The target, ribosomal RNA large subunit methyltransferase H from a Flavobacteriales bacterium: MQYKLLIFTIIMKLRFIFLGKKNSKPFDQKISDYKQRLSRYVKLDCLSFDDSNLSKLEHKVISQIKNHDKLIVLDEKGDEFSTVNFSKFINNHIMQNQSLVFLIGNAHGVPLNIRNKANYLMSLSKMTLPHMFARLIILEQSYRAFCILNNHPYHHE

The starting design, a 63-residue minibinder: SYAGWTPEEKQAEVERLKAMFKVADVIYRKWFKETIGFSDADIEELIAILRKYNENRIAEVLQ

In silico complex, binder last:
Amino acid sequence: MQYKLLIFTIIMKLRFIFLGKKNSKPFDQKISDYKQRLSRYVKLDCLSFDDSNLSKLEHKVISQIKNHDKLIVLDEKGDEFSTVNFSKFINNHIMQNQSLVFLIGNAHGVPLNIRNKANYLMSLSKMTLPHMFARLIILEQSYRAFCILNNHPYHHE
Amino acid sequence: SYAGWTPEEKQAEVERLKAMFKVADVIYRKWFKETIGFSDADIEELIAILRKYNENRIAEVLQ
Repeated sequence: MQYKLLIFTIIMKLRFIFLGKKNSKPFDQKISDYKQRLSRYVKLDCLSFDDSNLSKLEHKVISQIKNHDKLIVLDEKGDEFSTVNFSKFINNHIMQNQSLVFLIGNAHGVPLNIRNKANYLMSLSKMTLPHMFARLIILEQSYRAFCILNNHPYHHE
Repeated sequence: SYAGWTPEEKQAEVERLKAMFKVADVIYRKWFKETIGFSDADIEELIAILRKYNENRIAEVLQ
């Protein structure tokens, strides 16, 4: 019985890839909380890679991105989305059965070979943010987007 | 990179970064407390990280 085959045909909607040093413990607790909240709406995972060898880092990250995935690189020069427009962006890709991969770079950014594969560049703020902040913000904003799509009162607050 | 920027452009960027941090301080303190639920002690640590990050950016502009 090929249980794994059925999973691959219907499941990967969101993936979050974090480059660089691990979060402080309080940040990890909040990231875990939002990951759990978000998992009630969509299948997701979070992957972390920290490797000083650029070629090894690129290989690890690229191996996690499938040909049909839409890669969103977070970059201060990317397109800004309002909360409502972000929810529409997510909904449009999910309705087209397209998995989304969000990539949050380290202090040095995202390696060029990976950045050149991006389908979108997205900005969370005109202010450049420490990577730990960006990781929590993208998870919280994603959860808020699903709350909007499902009329959950979290956004009204 | 700030190579090729005039002194006036660099100073304008420094003022923008300072103003942006003052706004960010208010916004992120509120978000950390009210939305995320960090403790007051954690919030002060996180804001200090953001402040240092912004100071480093200002130093890069001035070099």

The binder lays two helices and their connecting loop across a largely hydrophobic site. Target residues F27, F133, L136 and I137 form the middle, flanked by K30, Y34 and E140 on one side and a loop including M127 through P130 on the other.

All structures and effects on binding here come from computation, with nothing measured in a lab. Each variant edits the parent sequence, the best design so far, and replaces it only by ranking higher.

## Methionine at 36

Binder I36, in the first helix, touches target K30, Y34, L136 and E140. What does I to M at position 36 do?

The variant is a poorer predicted binder. Methionine keeps the backbone hydrogen bond to K30 but no longer nestles against it, and binder G37 loses its own bond to that lysine. A longer, unbranched chain may fit less snugly.

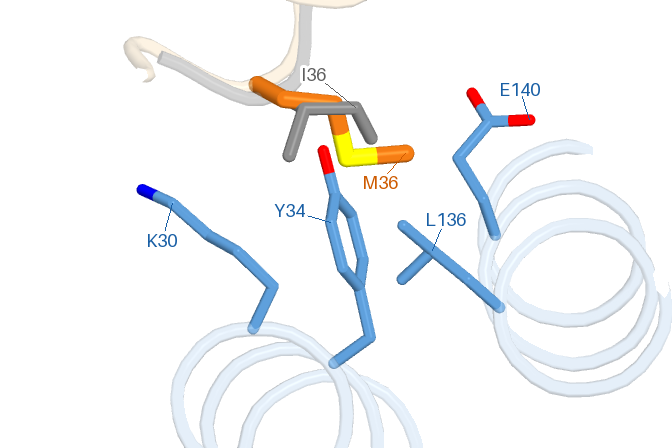
I to M at position 36 is shown with the old side chain gray, the new one orange, and target K30, Y34, L136 and E140 blue. Each close-up shows one of several predicted models, with close polar atoms joined by dashes; a bond that most other predictions lack is treated as absent in the text.

## Histidine at 53

In the second helix, binder Y53 rests on target T128, L129 and P130. How does Y to H at position 53 fare?

Computed binding goes up, and the edit is kept. Histidine retains those contacts and adds a hydrogen bond to the T128 backbone, the likely source of the gain.

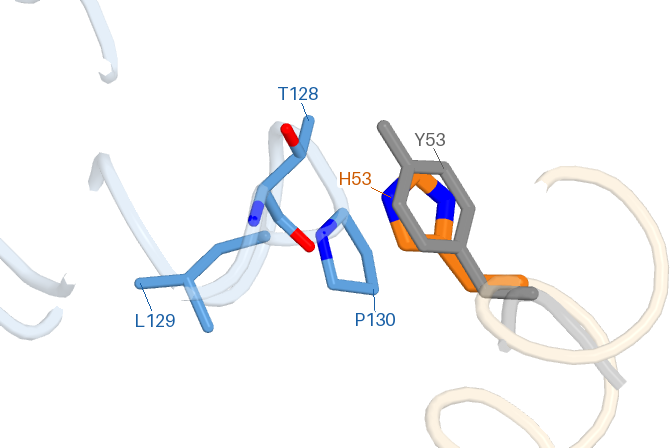
Y to H at position 53 appears beside target T128, L129 and P130.

## Lysine at 38

The binder's loop residue F38 contacts target P26, F27, K30 and L136. What follows from F to K at position 38?

This variant ranks far lower, and its placement on the target is uncertain. A positive charge may be unwelcome so near K30 and hydrophobic side chains.

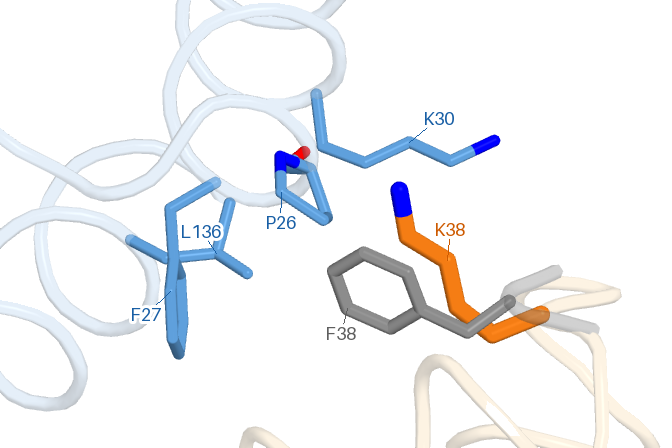
F to K at position 38 is overlaid on the parent's pose near target F27 and K30.

## Lysine at 20

Binder M20, in the first helix, lies against target K126 and M127. Does M to K at position 20 matter?

Computed binding hardly moves. Lysine only grazes both residues, suggesting that close contact here contributes little.

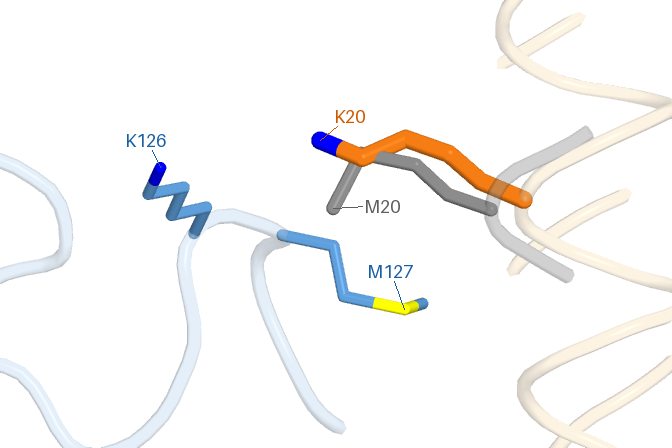
M to K at position 20 appears with target K126 and M127.

## Glutamate at 38

What about F to E at position 38, replacing the ring that meets target P26, F27, K30 and L136?

The edit is predicted to weaken binding greatly. Of those contacts, only K30 remains. Since both charges fare badly, the cost may lie in partly shielding a charged group from water.

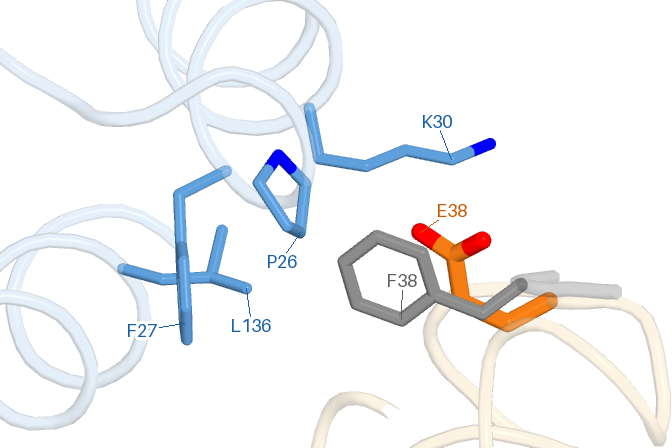
F to E at position 38 is drawn with target P26, F27, K30 and L136.

## Lysine at 36

How does I to K at position 36 play out where isoleucine sits among target K30, Y34, L136 and E140?

It gives a much poorer predicted binder, with no reliable bound arrangement to inspect. Plausibly, a long, positive side chain suits neither L136 nor K30.

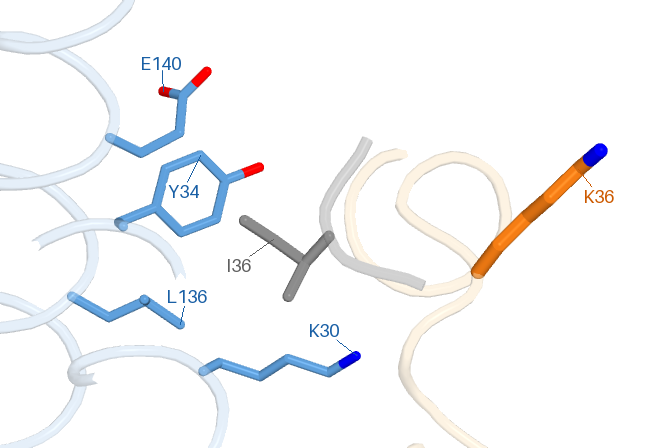
I to K at position 36 is overlaid on the parent's pose near target K30 and L136.

## Leucine at 20

Methionine reaches target K126 and M127, so what happens with M to L at position 20?

The ranking is essentially unchanged. Leucine merely brushes M127, another sign that this position is peripheral.

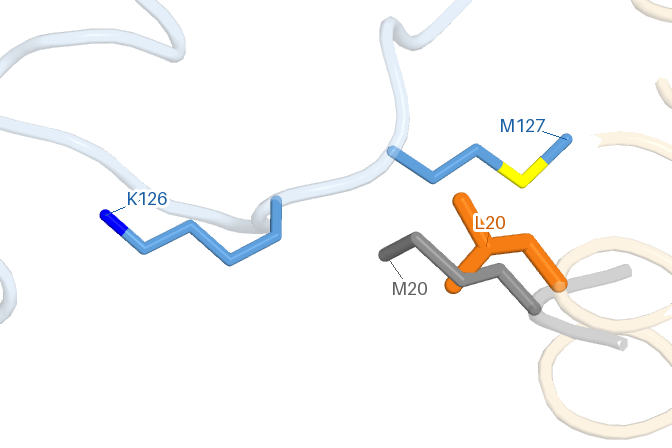
M to L at position 20 is shown beside target K126 and M127.

## Methionine at 36, alongside H53

Binder I36 still touches target K30, Y34, L136 and E140. What does I to M at position 36 do now that the parent sequence carries H53?

Computed binding goes down again. Methionine once more keeps the backbone bond to K30 while losing the close fit against it, which points to a problem of shape.

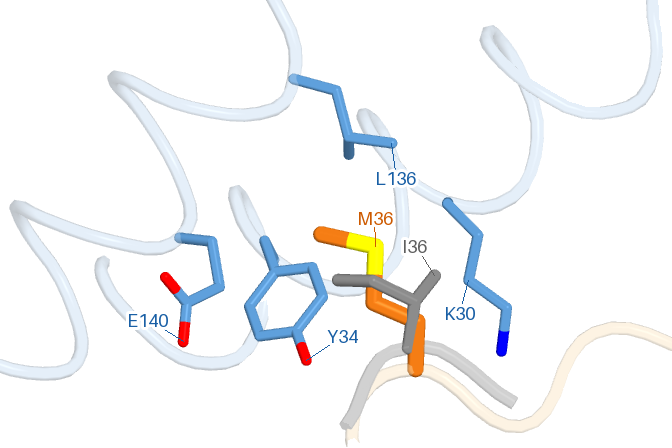
I to M at position 36 appears among target K30, Y34, L136 and E140.

## Valine at 36

What comes of I to V at position 36, shortening the side chain that meets target K30, Y34, L136 and E140?

Predicted binding holds steady. Valine gives up E140 and the backbone hydrogen bond but still presses against K30, Y34 and L136. Its compact, branched shape seems to matter more than that bond.

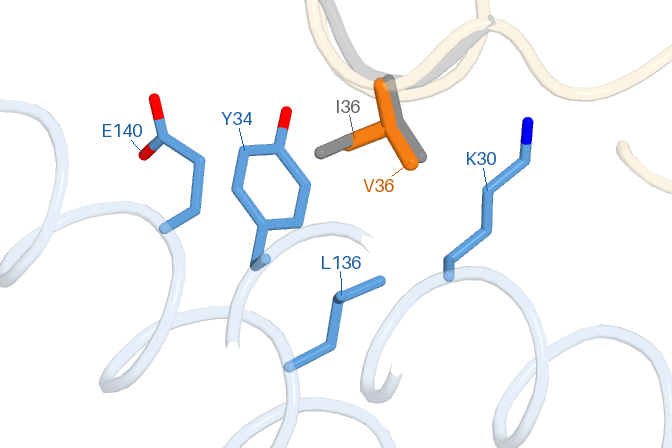
I to V at position 36 is drawn with target K30, Y34, L136 and E140.

## Glutamate at 20

How does M to E at position 20 fare, placing an acid where methionine contacts target K126 and M127?

It is computed to be neutral. Glutamate touches M127 but forms no salt bridge with K126, so its charge apparently adds nothing.

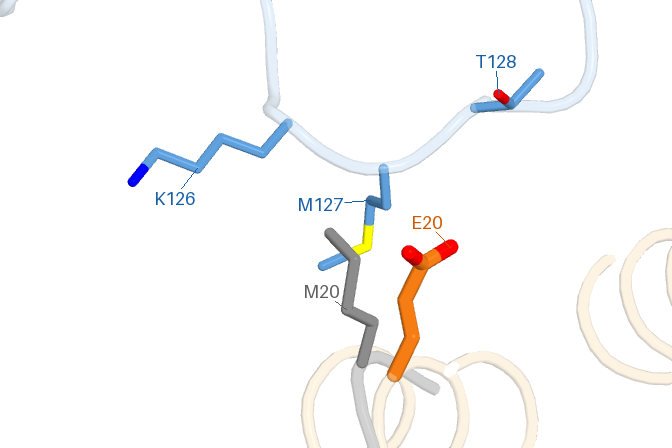
M to E at position 20 appears near target K126, M127 and T128.

## Glutamate at 53

Binder H53 lies along target T128, L129 and P130, hydrogen bonding to the T128 backbone. What does H to E at position 53 do?

The edit is computed to be unfavorable. Only the P130 contact survives. Glutamate has no ring and normally cannot donate a side-chain hydrogen bond, which probably explains the drop.

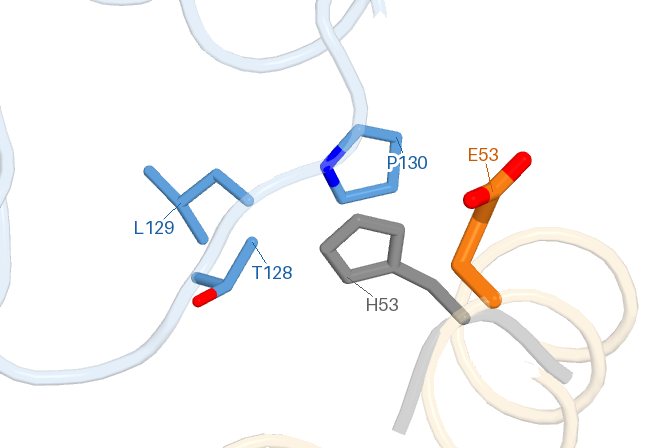
H to E at position 53 is shown with target T128, L129 and P130.

## Glutamate at 16

Binder R16, in the first helix, just skims target K126. Does reversing its charge, with R to E at position 16, register?

The variant ranks about level. Glutamate makes no lasting target contact, and is probably too distant to pair with the lysine.

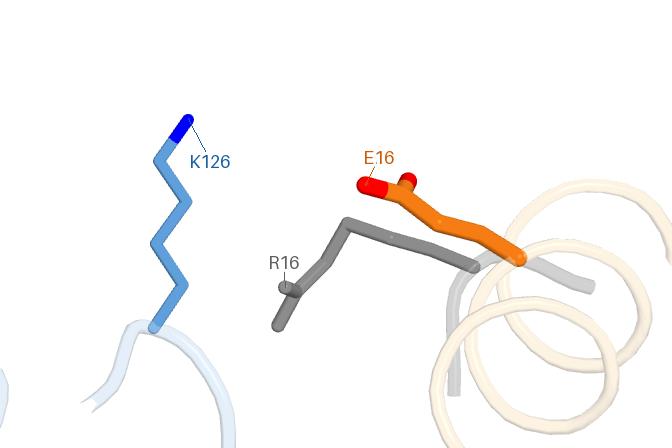
R to E at position 16 is drawn with target K126.

## Tyrosine at 54

Binder N54, in the second helix, touches target M127. What is the effect of N to Y at position 54?

It is predicted to strengthen binding and joins the parent sequence. Tyrosine leans on target T128 and hydrogen bonds to its backbone. Binder H53 gains a bond to the target's L129 backbone, while binder I27 and Y28 pick up M127. A fuller grip on this loop is the likely benefit.

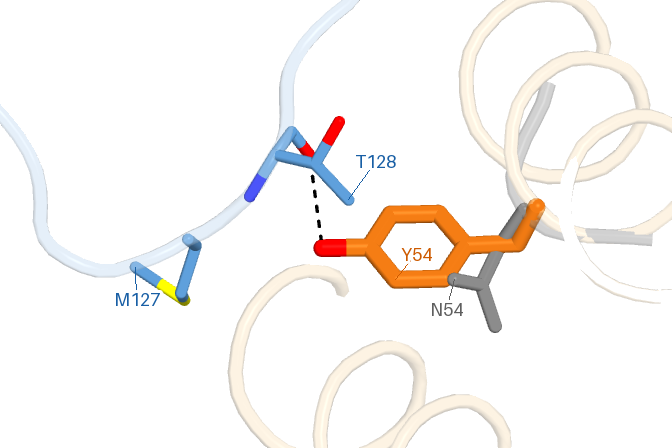
N to Y at position 54 appears beside target M127 and T128.

## Glutamine at 38

Phenylalanine still covers target P26, F27, K30 and L136. How does F to Q at position 38 compare?

Computed binding stays about the same. Glutamine keeps K30 and hydrogen bonds to the P26 backbone, perhaps offsetting the lost ring without introducing a charge.

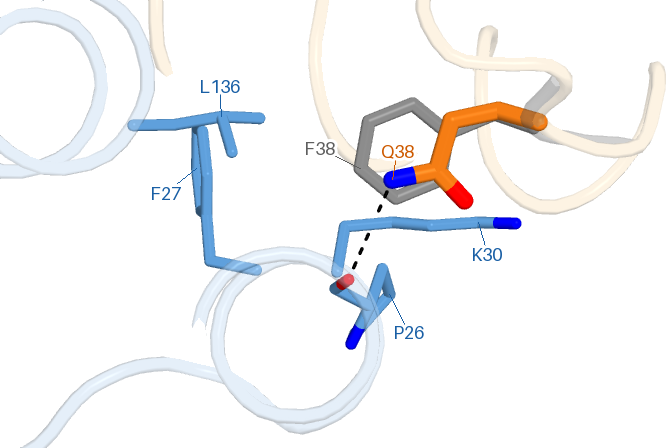
F to Q at position 38 is shown with target P26, F27, K30 and L136.

## Glutamate at 36

What happens with I to E at position 36, given isoleucine's contacts with target K30, Y34, L136 and E140?

The variant ranks lower. Glutamate hydrogen bonds to Y34 and retains the backbone bond to K30, but loses its fit against K30, L136 and E140. Lost hydrophobic contact and repulsion from E140 could both contribute.

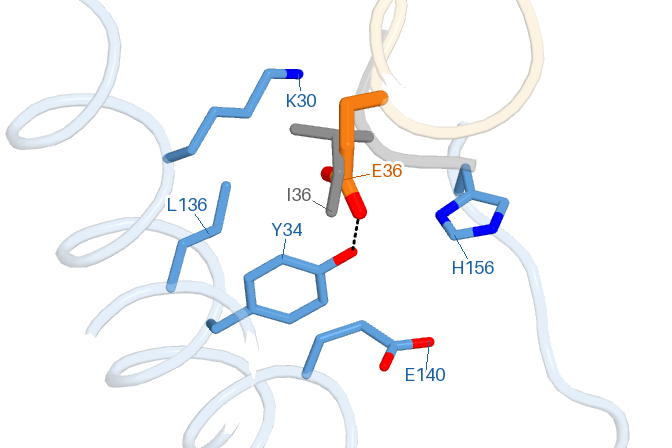
I to E at position 36 appears among target K30, Y34, L136 and E140.

## Isoleucine at 28

From the first helix, binder Y28 meets target M127, L129 and I137. Where does Y to I at position 28 land?

It is a comparable predicted binder. Isoleucine keeps M127 and L129 and trades I137 for target F133, so either side chain seems to supply enough hydrophobic surface.

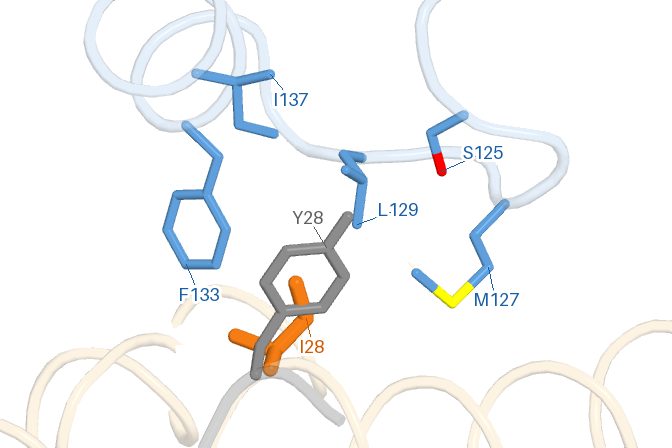
Y to I at position 28 is drawn with target M127, L129, F133 and I137.

## Alanine at 46

Binder L46, in the second helix, sits against target F27 and F133. What does L to A at position 46 bring?

The result is a better predicted binder, which becomes the parent sequence. Alanine still touches both rings. Binder Y28 gains F133, binder E45 reaches target P26, and binder T35 regains a backbone hydrogen bond to target Y34. Less bulk may let the helices settle more comfortably.

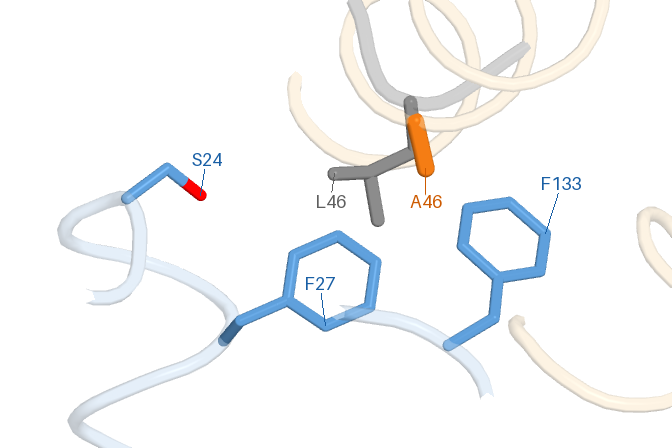
L to A at position 46 appears beside target S24, F27 and F133.

## Leucine at 38

Binder F38 now touches target P26, F27 and K30. Does F to L at position 38 shift anything?

Predicted binding is little changed. Leucine retains only K30, reinforcing the idea that staying uncharged matters more here than having a ring.

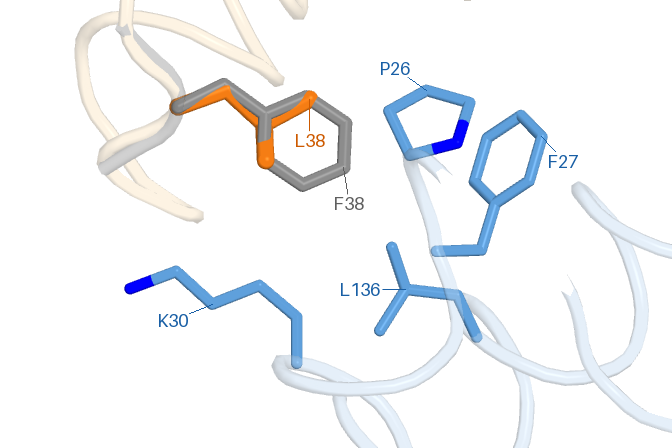
F to L at position 38 is shown with target P26, F27, K30 and L136.

## Methionine at 49

Binder I49, in the second helix, contacts target P130 and F133. How does I to M at position 49 fare?

It ranks about even and is not kept. Methionine holds both contacts and adds target M132; the contacts do not explain why no gain follows.

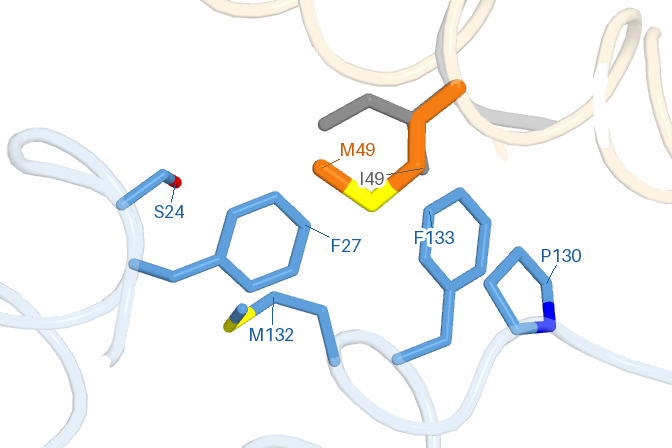
I to M at position 49 appears near target P130, M132 and F133.

## What this target wants

The best design combines Y to H at position 53, N to Y at position 54 and L to A at position 46. It is a far better predicted binder than the start, with a confidently modelled interface.

Its sequence: SYAGWTPEEKQAEVERLKAMFKVADVIYRKWFKETIGFSDADIEEAIAILRKHYENRIAEVLQ

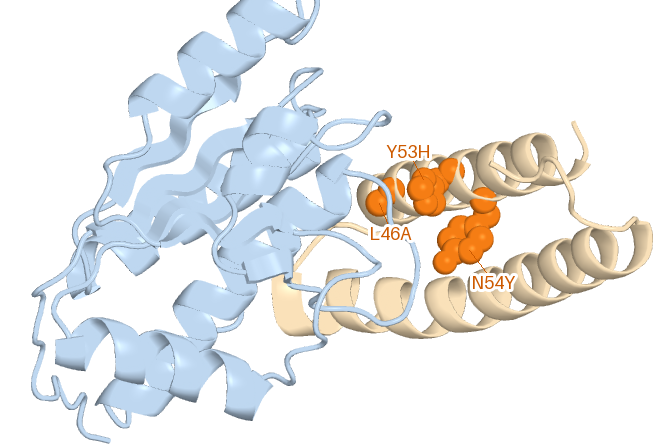
The final complex shows the target in pale blue and the binder in pale orange, with side chains changed from the start as orange spheres.

The predictions favor rings that can hydrogen bond to the target's T128 loop: histidine at binder position 53 and tyrosine at 54. Beside them, binder R57 bonds to T128 and forms a salt bridge with target E76. Binder Y28, W31, F32, I49 and L50 cover the hydrophobic middle, where alanine is preferred to leucine at 46.

They also favor a compact, branched hydrophobic residue at binder position 36, isoleucine or valine, and an uncharged one at 38. Positions 16 and 20 tolerate the edits tried. The choices predicted to weaken binding, and so to avoid, are lysine or glutamate at 36 or 38, methionine at 36 and glutamate at 53.